A binder for this site must grip a surface that mixes exposed hydrophobic side chains with polar and charged ones, spread over strands and loops. It has to cover the greasy patches without burying polar groups unpaired. The target is a transport-associated OB type 2 domain-containing protein from a marine sediment metagenome, and the binder is a nanobody.

Target sequence: MNFLDAVVTDRMTLKGGMFELNITDRIKKIIKDNNLIGKEIVSGIRPEDLEDSNFVQNIPANSTITANVEVTEPMGSEIYVYVDIEGILVTARVNPRSKFRSGEKVILYVDINKIHLFDKKTEEAYI

Starting nanobody: QVQLQESGGGLVQPGGSLRLSCAASGTISSNNEMGWYRQAPGKERELVASIIGNNRLVYAESVEGRFTISRDNVKNTLYLQMNSLKPEDTAMYYCRDKFSDSWGQGTQVTVSS

Structure prediction before any mutation:
């Protein structure tokens, strides 16, 4: 699982340095119940829940992250891509037809329905 | 480095229309995400619409069906057509290039009777 630091905005989105992600109503309720608005949290995103945006037909608002491709690793039916997101190394398992190349900036799609939320200090999972 | 300059803002009545333009100087990758953001007084900046590459359109729910984003690669210009404007659309509107994390200076849109 990849871990990205974020702040919960007044609109109840998850904002990093250069990215902003929408969340489900269930996560919004957790944020309200725990008074997390304005607080730092850790977002968890699995490699299989990241995709090359070129292979996603209907991209929701606030569901993309800009990344710098470090390494691509073809694994037969899948491609593992190691990308830099704001200085954090992130692993994505993308479509085998993806044409990501080392040194390239790319747009990753995040499946916002699959985001995990963790407390920054205790590392306790909220969901 | 990409430089962005917005234009086309102004004062308009509810139900009116405006077309915003964002002229880009410098090279913009065809795979980039470019977008329009807005900031109302006392609120955080929020996404309005974006385009990924040339034809992957993304809209905030509050503007879907009323606003149209488009891109002219020959003129290197991003557009936002805003129809059926409402008082809650009043904000400073900014153009953004996500790869370079570049922002324009903004153009004010005011919707008031």
């Amino acid at each position: 699982m990849n871990f990205l630091d974020a702040v919960v905005t007044d609109r109840m989105t998850l904002k990093g340095g250069m990215f902003e992600l929408n969340i489900t109503d269930r996560i919004k309720k957790i944020i309200k119940d725990n008074n997390l608005i304005g607080k730092e949290i850790v977002s968890g995103i699995r490699p299989e829940d990241l995709e090359d945006s070129n292979f996603v037909q209907n991209i929701p608002a606030n569901s993309t992250i800009t990344a710098n491709v470090e390494v691509t690793e073809p694994m037969g039916s899948e491609i593992y891509v190691y990308v830099d997101i704001e200085g954090i190394l992130v692993t994505a398992r993308v479509n085998p037809r993806s044409k990501f190349r080392s040194g390239e900036k790319v747009i990753l799609y995040v499946d916002i329905n699959k985001i995990h939320l963790f407390d920054k200090k205790t590392e306790e999972a909220y969901i | 480095q990409v430089q962005l300059q917005e234009s086309g803002g102004g004062l308009v009545q509810p139900g009116g229309s405006l077309r915003l333009s964002c002229a880009a100087s410098g090279t913009i990758s065809s795979n980039n995400e470019m977008g329009w953001y807005r900031q109302a007084p006392g609120k955080e900046r929020e996404l309005v619409a974006s385009i990924i590459g040339n034809n992957r359109l993304v809209y905030a729910e509050s503007v879907e069906g009323r606003f149209t984003i488009s891109r002219d690669n020959v003129k290197n210009t991003l557009y936002l057509q805003m129809n059926s404007l409402k008082p809650e659309d009043t904000a400073m509107y900014y153009c953004r290039d996500k790869f370079s994390d570049s922002w324009g200076q903004g153009t004010q849109v005011t919707v008031s009777s």

All structures and binding effects here are computational predictions, with no experimental measurements behind them. Residues are numbered sequentially along each chain, not by an antibody scheme. Each variant is built on, and compared with, the best design so far, called the reference. Edits are always to the binder.

## Variant 1: positions 33 and 52

E33->Y in CDR1 and I52->L in CDR2 give a large predicted loss. In the starting design, E33 hydrogen-bonds to target T64, and both edited residues rest against target I107. The variant has no reliable binding pose, so its contacts cannot be read. Tyrosine replaces a carboxylate with a bulky ring and leucine moves a branch point, either of which could spoil the fit. The starting design remains the reference.

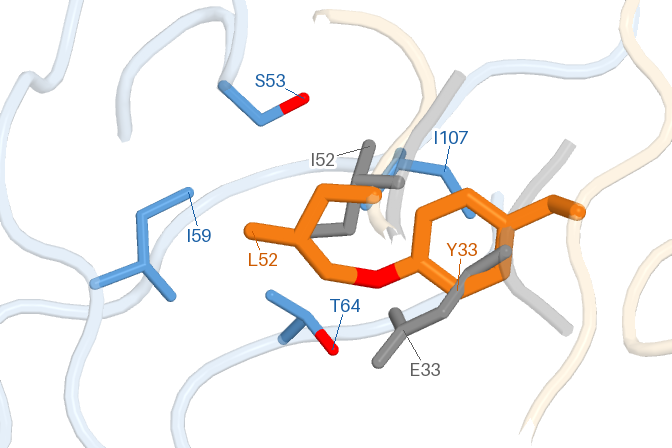
E33->Y and I52->L overlaid on the reference pose near target T64 and I107, with old side chains gray, new ones orange and target residues blue. Each close-up shows one of several predicted models, with close polar atoms joined by dashes; a bond that most other predictions lack is treated as absent in the text.

## Variant 2: positions 98 and 99

Computed binding goes down with K98->A and F99->I, both in CDR3. Alanine loses the lysine's hydrogen bond to target T64 and only grazes target T66 and I107. F99 lies across target T66, K105, V106 and I107, with a backbone hydrogen bond to K105, whereas isoleucine keeps just the packing against K105. A new hydrogen bond from binder N31 to target N54 apparently cannot offset this thinner coverage. Both edits are dropped.

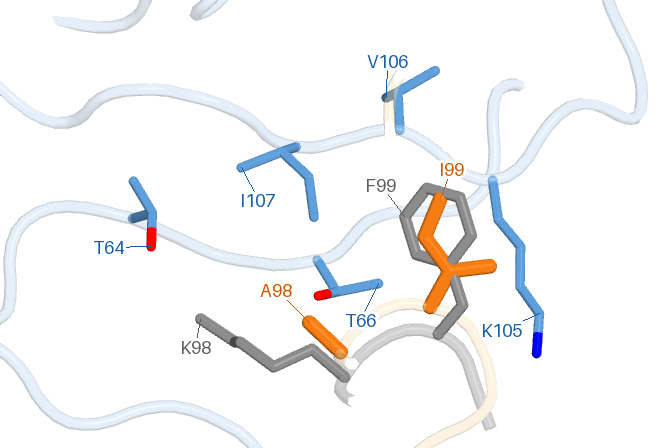
K98->A and F99->I beside target T64, T66, K105, V106 and I107.

## Variant 3: positions 32 and 56

N32->D in CDR1 with R56->K in CDR2 brings a predicted gain. The arginine hydrogen-bonds to the backbone of target S53 and V56. Lysine bonds instead to the backbone of target N54 and V56 and also leans on N54, so its compact amine may suit this loop's carbonyls better. D32 brushes target I107, where the asparagine has no lasting contact. Binder I52 also reaches target S53, and binder K98 adds a bond to the backbone of target T64. Neither edit can be credited alone, and both enter the new reference.

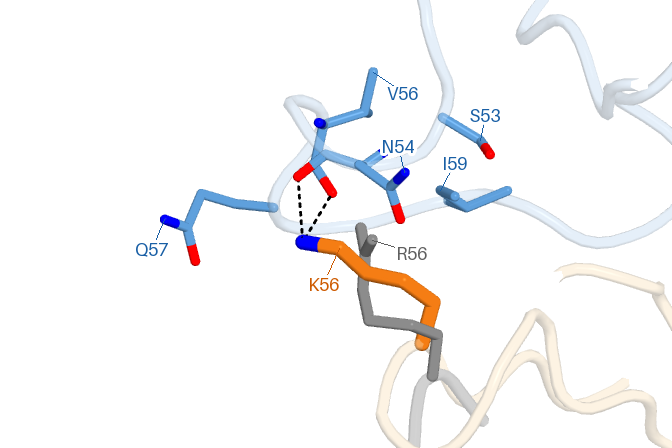
R56->K at the target loop containing S53, N54 and V56.

## Variant 4: positions 56 and 100

With K56->I and the CDR3 edit S100->T, computed binding falls sharply. The model finds no dependable pose. S100 has no stable contact to lose, while K56 donates hydrogen bonds to the target backbone, which an isoleucine side chain cannot do. That makes position 56 the likelier cause, and the reference stands.

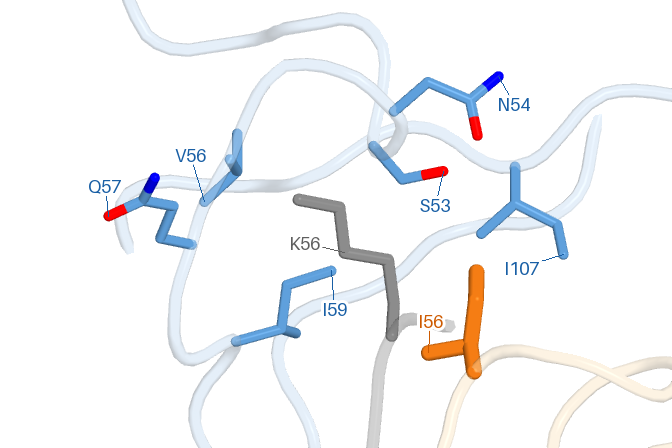
K56->I next to target S53, N54, V56 and I59.

## Variant 5: positions 33 and 52

Pairing E33->A with I52->L produces a large predicted loss, again without a trustworthy pose. Alanine cannot form the glutamate's hydrogen bond to target T64 and offers little to target I107. Yet leucine, replacing the isoleucine that meets target S53 and I107, is shared with variant 1 and could explain both results. Neither edit is kept.

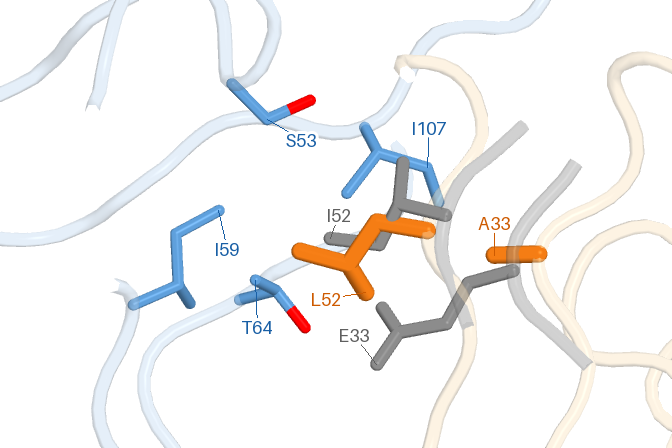
E33->A and I52->L overlaid on the reference pose near target S53, T64 and I107.

## Variant 6: positions 33, 52 and 96

Computed binding drops steeply after E33->Q, I52->M and the CDR3 edit R96->F. No convincing pose emerges. Glutamine keeps the reach toward target T64 but loses the charge, methionine puts an unbranched chain by target I107, and phenylalanine cannot repeat the arginine's hydrogen bond to the backbone of target M18. Any of these could be responsible, and all are discarded.

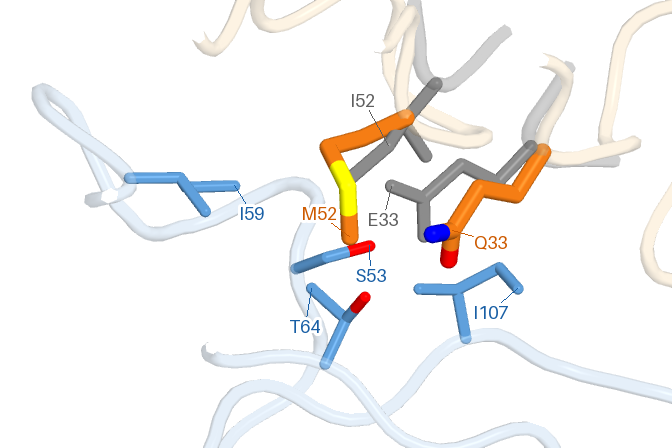
E33->Q and I52->M overlaid on the reference pose near target T64 and I107.

## Variant 7: positions 59 and 101

Y59->M in CDR2 and D101->E in CDR3 lead to a predicted loss. Locally little changes: methionine gives up the tyrosine's faint contact with target A61, and glutamate sits against target M18 as aspartate does. Elsewhere, binder K98 gains packing on target I107, but the hydrogen bonds from binder R45, R96 and F99 to target R11, M18 and K105, respectively, disappear. This suggests a shift of the whole binder, and the reference is unchanged.

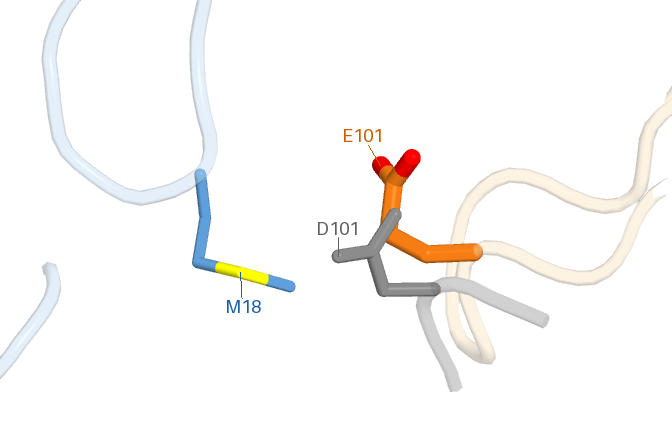
D101->E beside target M18.

## Variant 8: positions 53, 98 and 101

Computed binding goes up when G53->N in CDR2 joins K98->A and D101->N. The glycine has no lasting contact, whereas the asparagine hydrogen-bonds to target S53 and N54 and nestles against the latter. An amide, able to donate and accept, is a natural partner for this polar loop. A98 again forfeits hydrogen bonding to target T64, N101 stays on target M18, and binder I52 trades target S53 for I59. The new bonds plausibly drive the gain, though no variant isolates them. All three edits are carried forward.

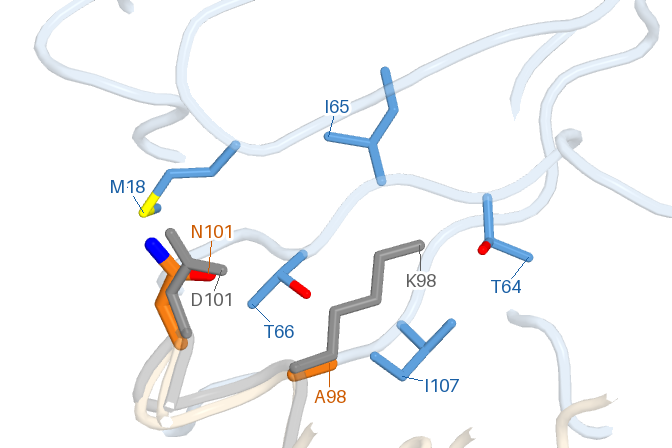
K98->A and D101->N with target M18, T64, T66 and I107.

## Variant 9: positions 31 and 52

A large predicted loss follows N31->E in CDR1 and I52->N. The pose becomes too uncertain to interpret. N31 only skims target N54 and I107, but I52 sits against the hydrophobic target I59 and I107, where an amide would probably lack partners. The added charge at position 31 may also contribute. The reference is retained.

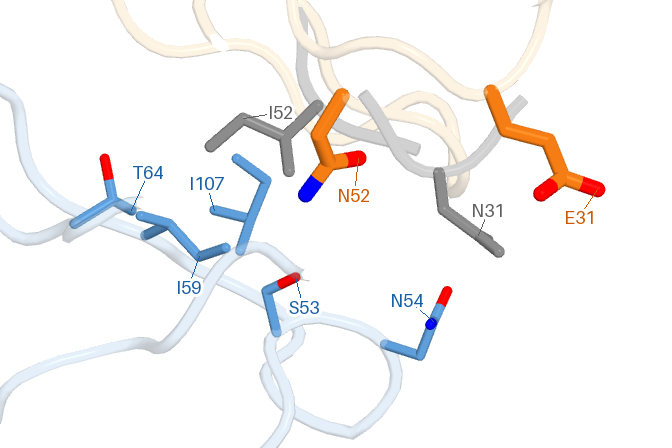
N31->E and I52->N overlaid on the reference pose near target N54, I59 and I107.

## Variant 10: positions 99 and 100

F99->I and S100->T leave computed binding about level. Isoleucine covers target K105, V106 and I107, more than in variant 2, but lacks the ring's contact with T66 and the backbone bond to K105. T100, like serine, stays clear of the target. Binder N31 and A98 gain hydrogen bonds to target N54 and T66, while binder I52 leaves target I107 and binder K56 loses its bond to target V56. These changes seem to cancel, and the edits are not adopted. Tolerance of T100 here further implicates position 56 in variant 4.

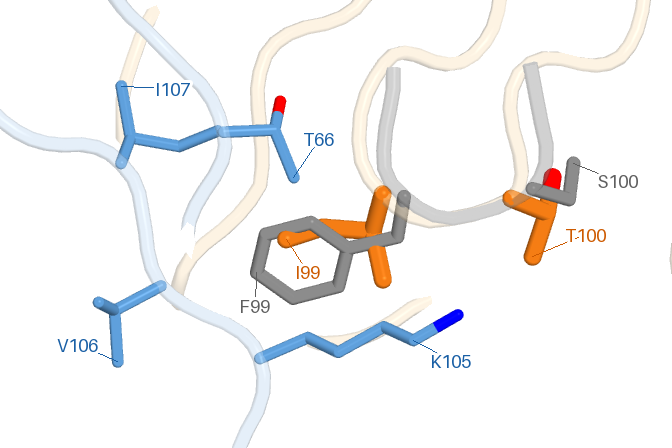
F99->I and S100->T with target T66, K105, V106 and I107.

## Variant 11: positions 54 and 99

Combining N54->G in CDR2 with F99->L yields essentially no predicted change. Binder position 54 has no persistent contact before or after. Leucine, like isoleucine, covers target K105, V106 and I107 while giving up T66 and the backbone bond. New polar contacts, including a salt bridge from binder E44 to target K15, appear to balance a looser hold by binder I52, K56 and V58. The reference stays.

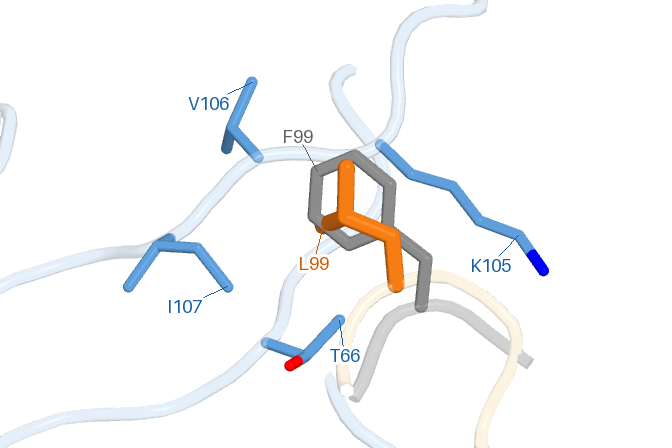
F99->L against target K105, V106 and I107, with T66 nearby.

## Variant 12: positions 54 and 58

N54->G together with V58->A, also in CDR2, gives a predicted gain. The glycine remains out of contact. Valine touches target I59 and A61, alanine only A61, and the backbone of binder framework residue E44 gains a hydrogen bond to target R11. These contacts do not clearly explain the gain, though smaller residues may let CDR2 settle more comfortably. This variant becomes the reference.

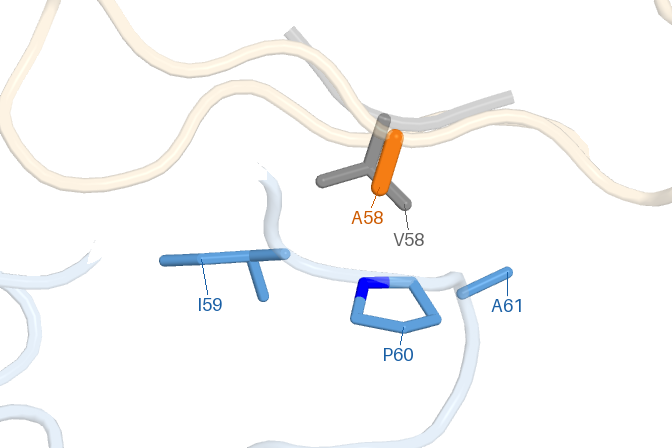
V58->A beside target I59, P60 and A61.

## Variant 13: positions 29, 34 and 99

Computed binding holds roughly steady with the CDR1 edits S29->A and M34->I plus F99->I. Neither CDR1 position engages the target, before or after. I99 again covers target K105, V106 and I107 without the T66 contact or backbone bond. Binder N53 adds a bond to the backbone of target S53, while binder I52 and K56 lose some contacts. None of the edits is kept.

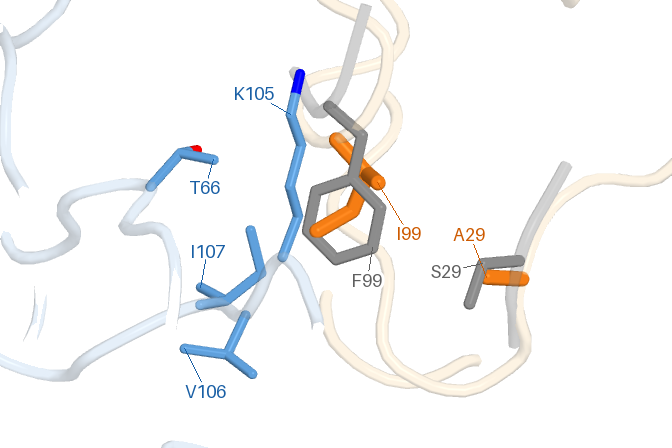
S29->A and F99->I, with target T66, K105, V106 and I107.

## Variant 14: positions 33, 53 and 99

E33->D, N53->R and F99->T cause a large predicted loss. No credible pose remains. Aspartate may fall short of target T64, arginine may crowd target S53 and N54, and threonine offers far less nonpolar surface to target V106 and I107. The effects cannot be separated, and the reference holds.

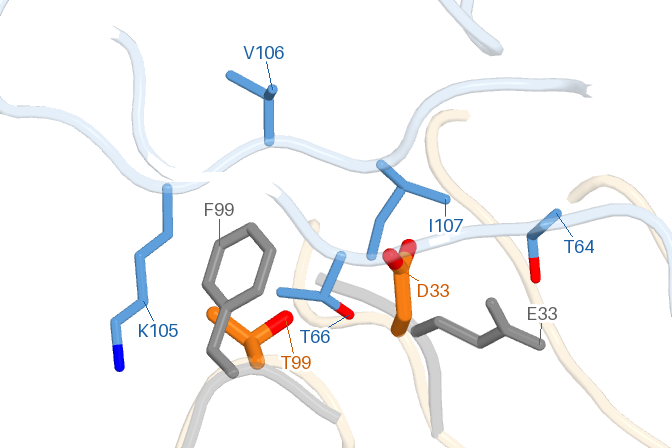
E33->D and F99->T overlaid on the reference pose near target T64, K105 and I107.

## Variant 15: positions 53, 56 and 59

Computed binding goes far down with N53->M, K56->I and Y59->V. The binder's placement is again unresolved. In the reference, N53 bonds to target S53 and N54, and K56 lies along target S53, N54, V56 and I59, bonding to the V56 backbone. Nonpolar replacements remove these donors, which probably matters more than altering the tyrosine's light touch on target A61. The edits are set aside.

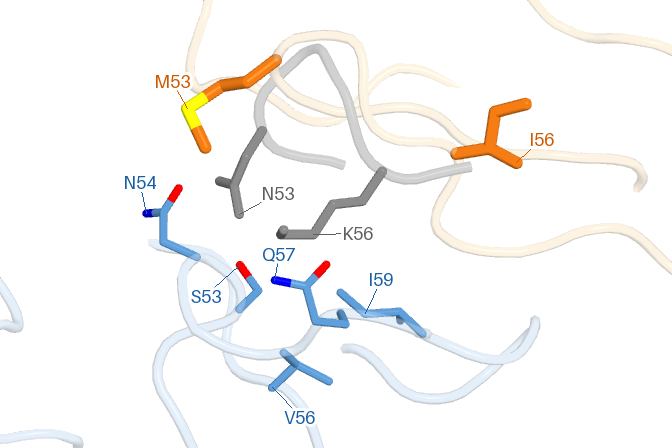
N53->M and K56->I overlaid on the reference pose at target S53, N54 and V56.

## Variant 16: positions 53, 56 and 96

For N53->Q, K56->E and R96->F, the predicted loss is large. No pose is well supported. Glutamine lengthens the amide facing target S53 and N54, and glutamate cannot donate to the backbone of target V56. R96 by now only grazes target M18, so the CDR2 edits are plausible causes, although F96 also appears in variant 6. The reference is unchanged.

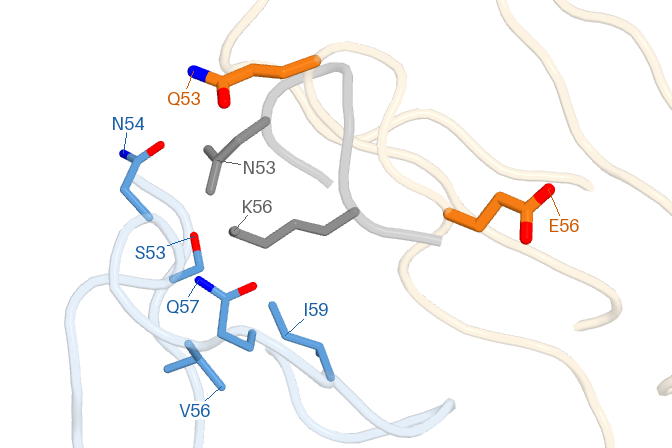
N53->Q and K56->E overlaid on the reference pose at target S53, N54 and V56.

## The resulting design

The best design overall is variant 12, carrying N32->D, G53->N, N54->G, R56->K, V58->A, K98->A and D101->N. Its modelled interface is confident, and it shows a large predicted gain over the start.

Final nanobody: QVQLQESGGGLVQPGGSLRLSCAASGTISSNDEMGWYRQAPGKERELVASIINGNKLAYAESVEGRFTISRDNVKNTLYLQMNSLKPEDTAMYYCRDAFSNSWGQGTQVTVSS

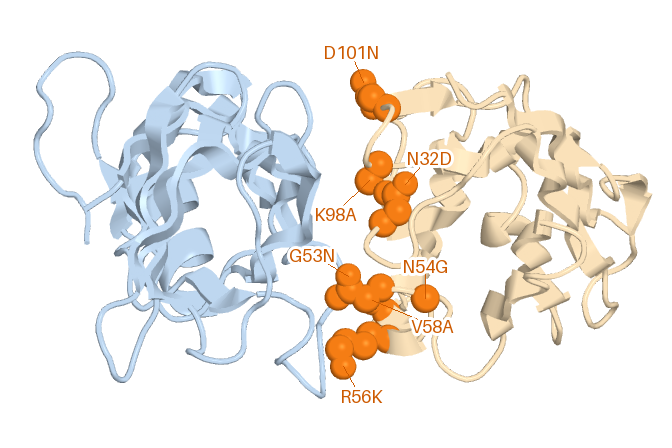
The final complex, with the target pale blue, the binder pale orange and side chains that differ from the start as orange spheres.

## What this target wants

The predictions favor a hydrophobic hold around target I107, flanked by hydrogen bonds. Binder I52 meets target I59 and I107, and binder E33 rests on I107 while bonding to target T64. Every variant altering either shows a large predicted loss, though always alongside other edits. Binder position 99 suits a sizeable hydrophobe: phenylalanine covers the most, while leucine and isoleucine are tolerated in some backgrounds.

At the target loop from S53 to V56, the predictions favor hydrogen-bond donors, specifically binder N53 and K56. Small residues are accommodated at binder positions 54, 58 and 98. Binder N101 on target M18 and framework residues E44, E46 and L47, near target R11, A61 and N62, complete the interface.

The predictions argue against replacing binder E33 or I52, even conservatively, against swapping N53 for a longer side chain, and against a nonpolar or acidic residue at position 56.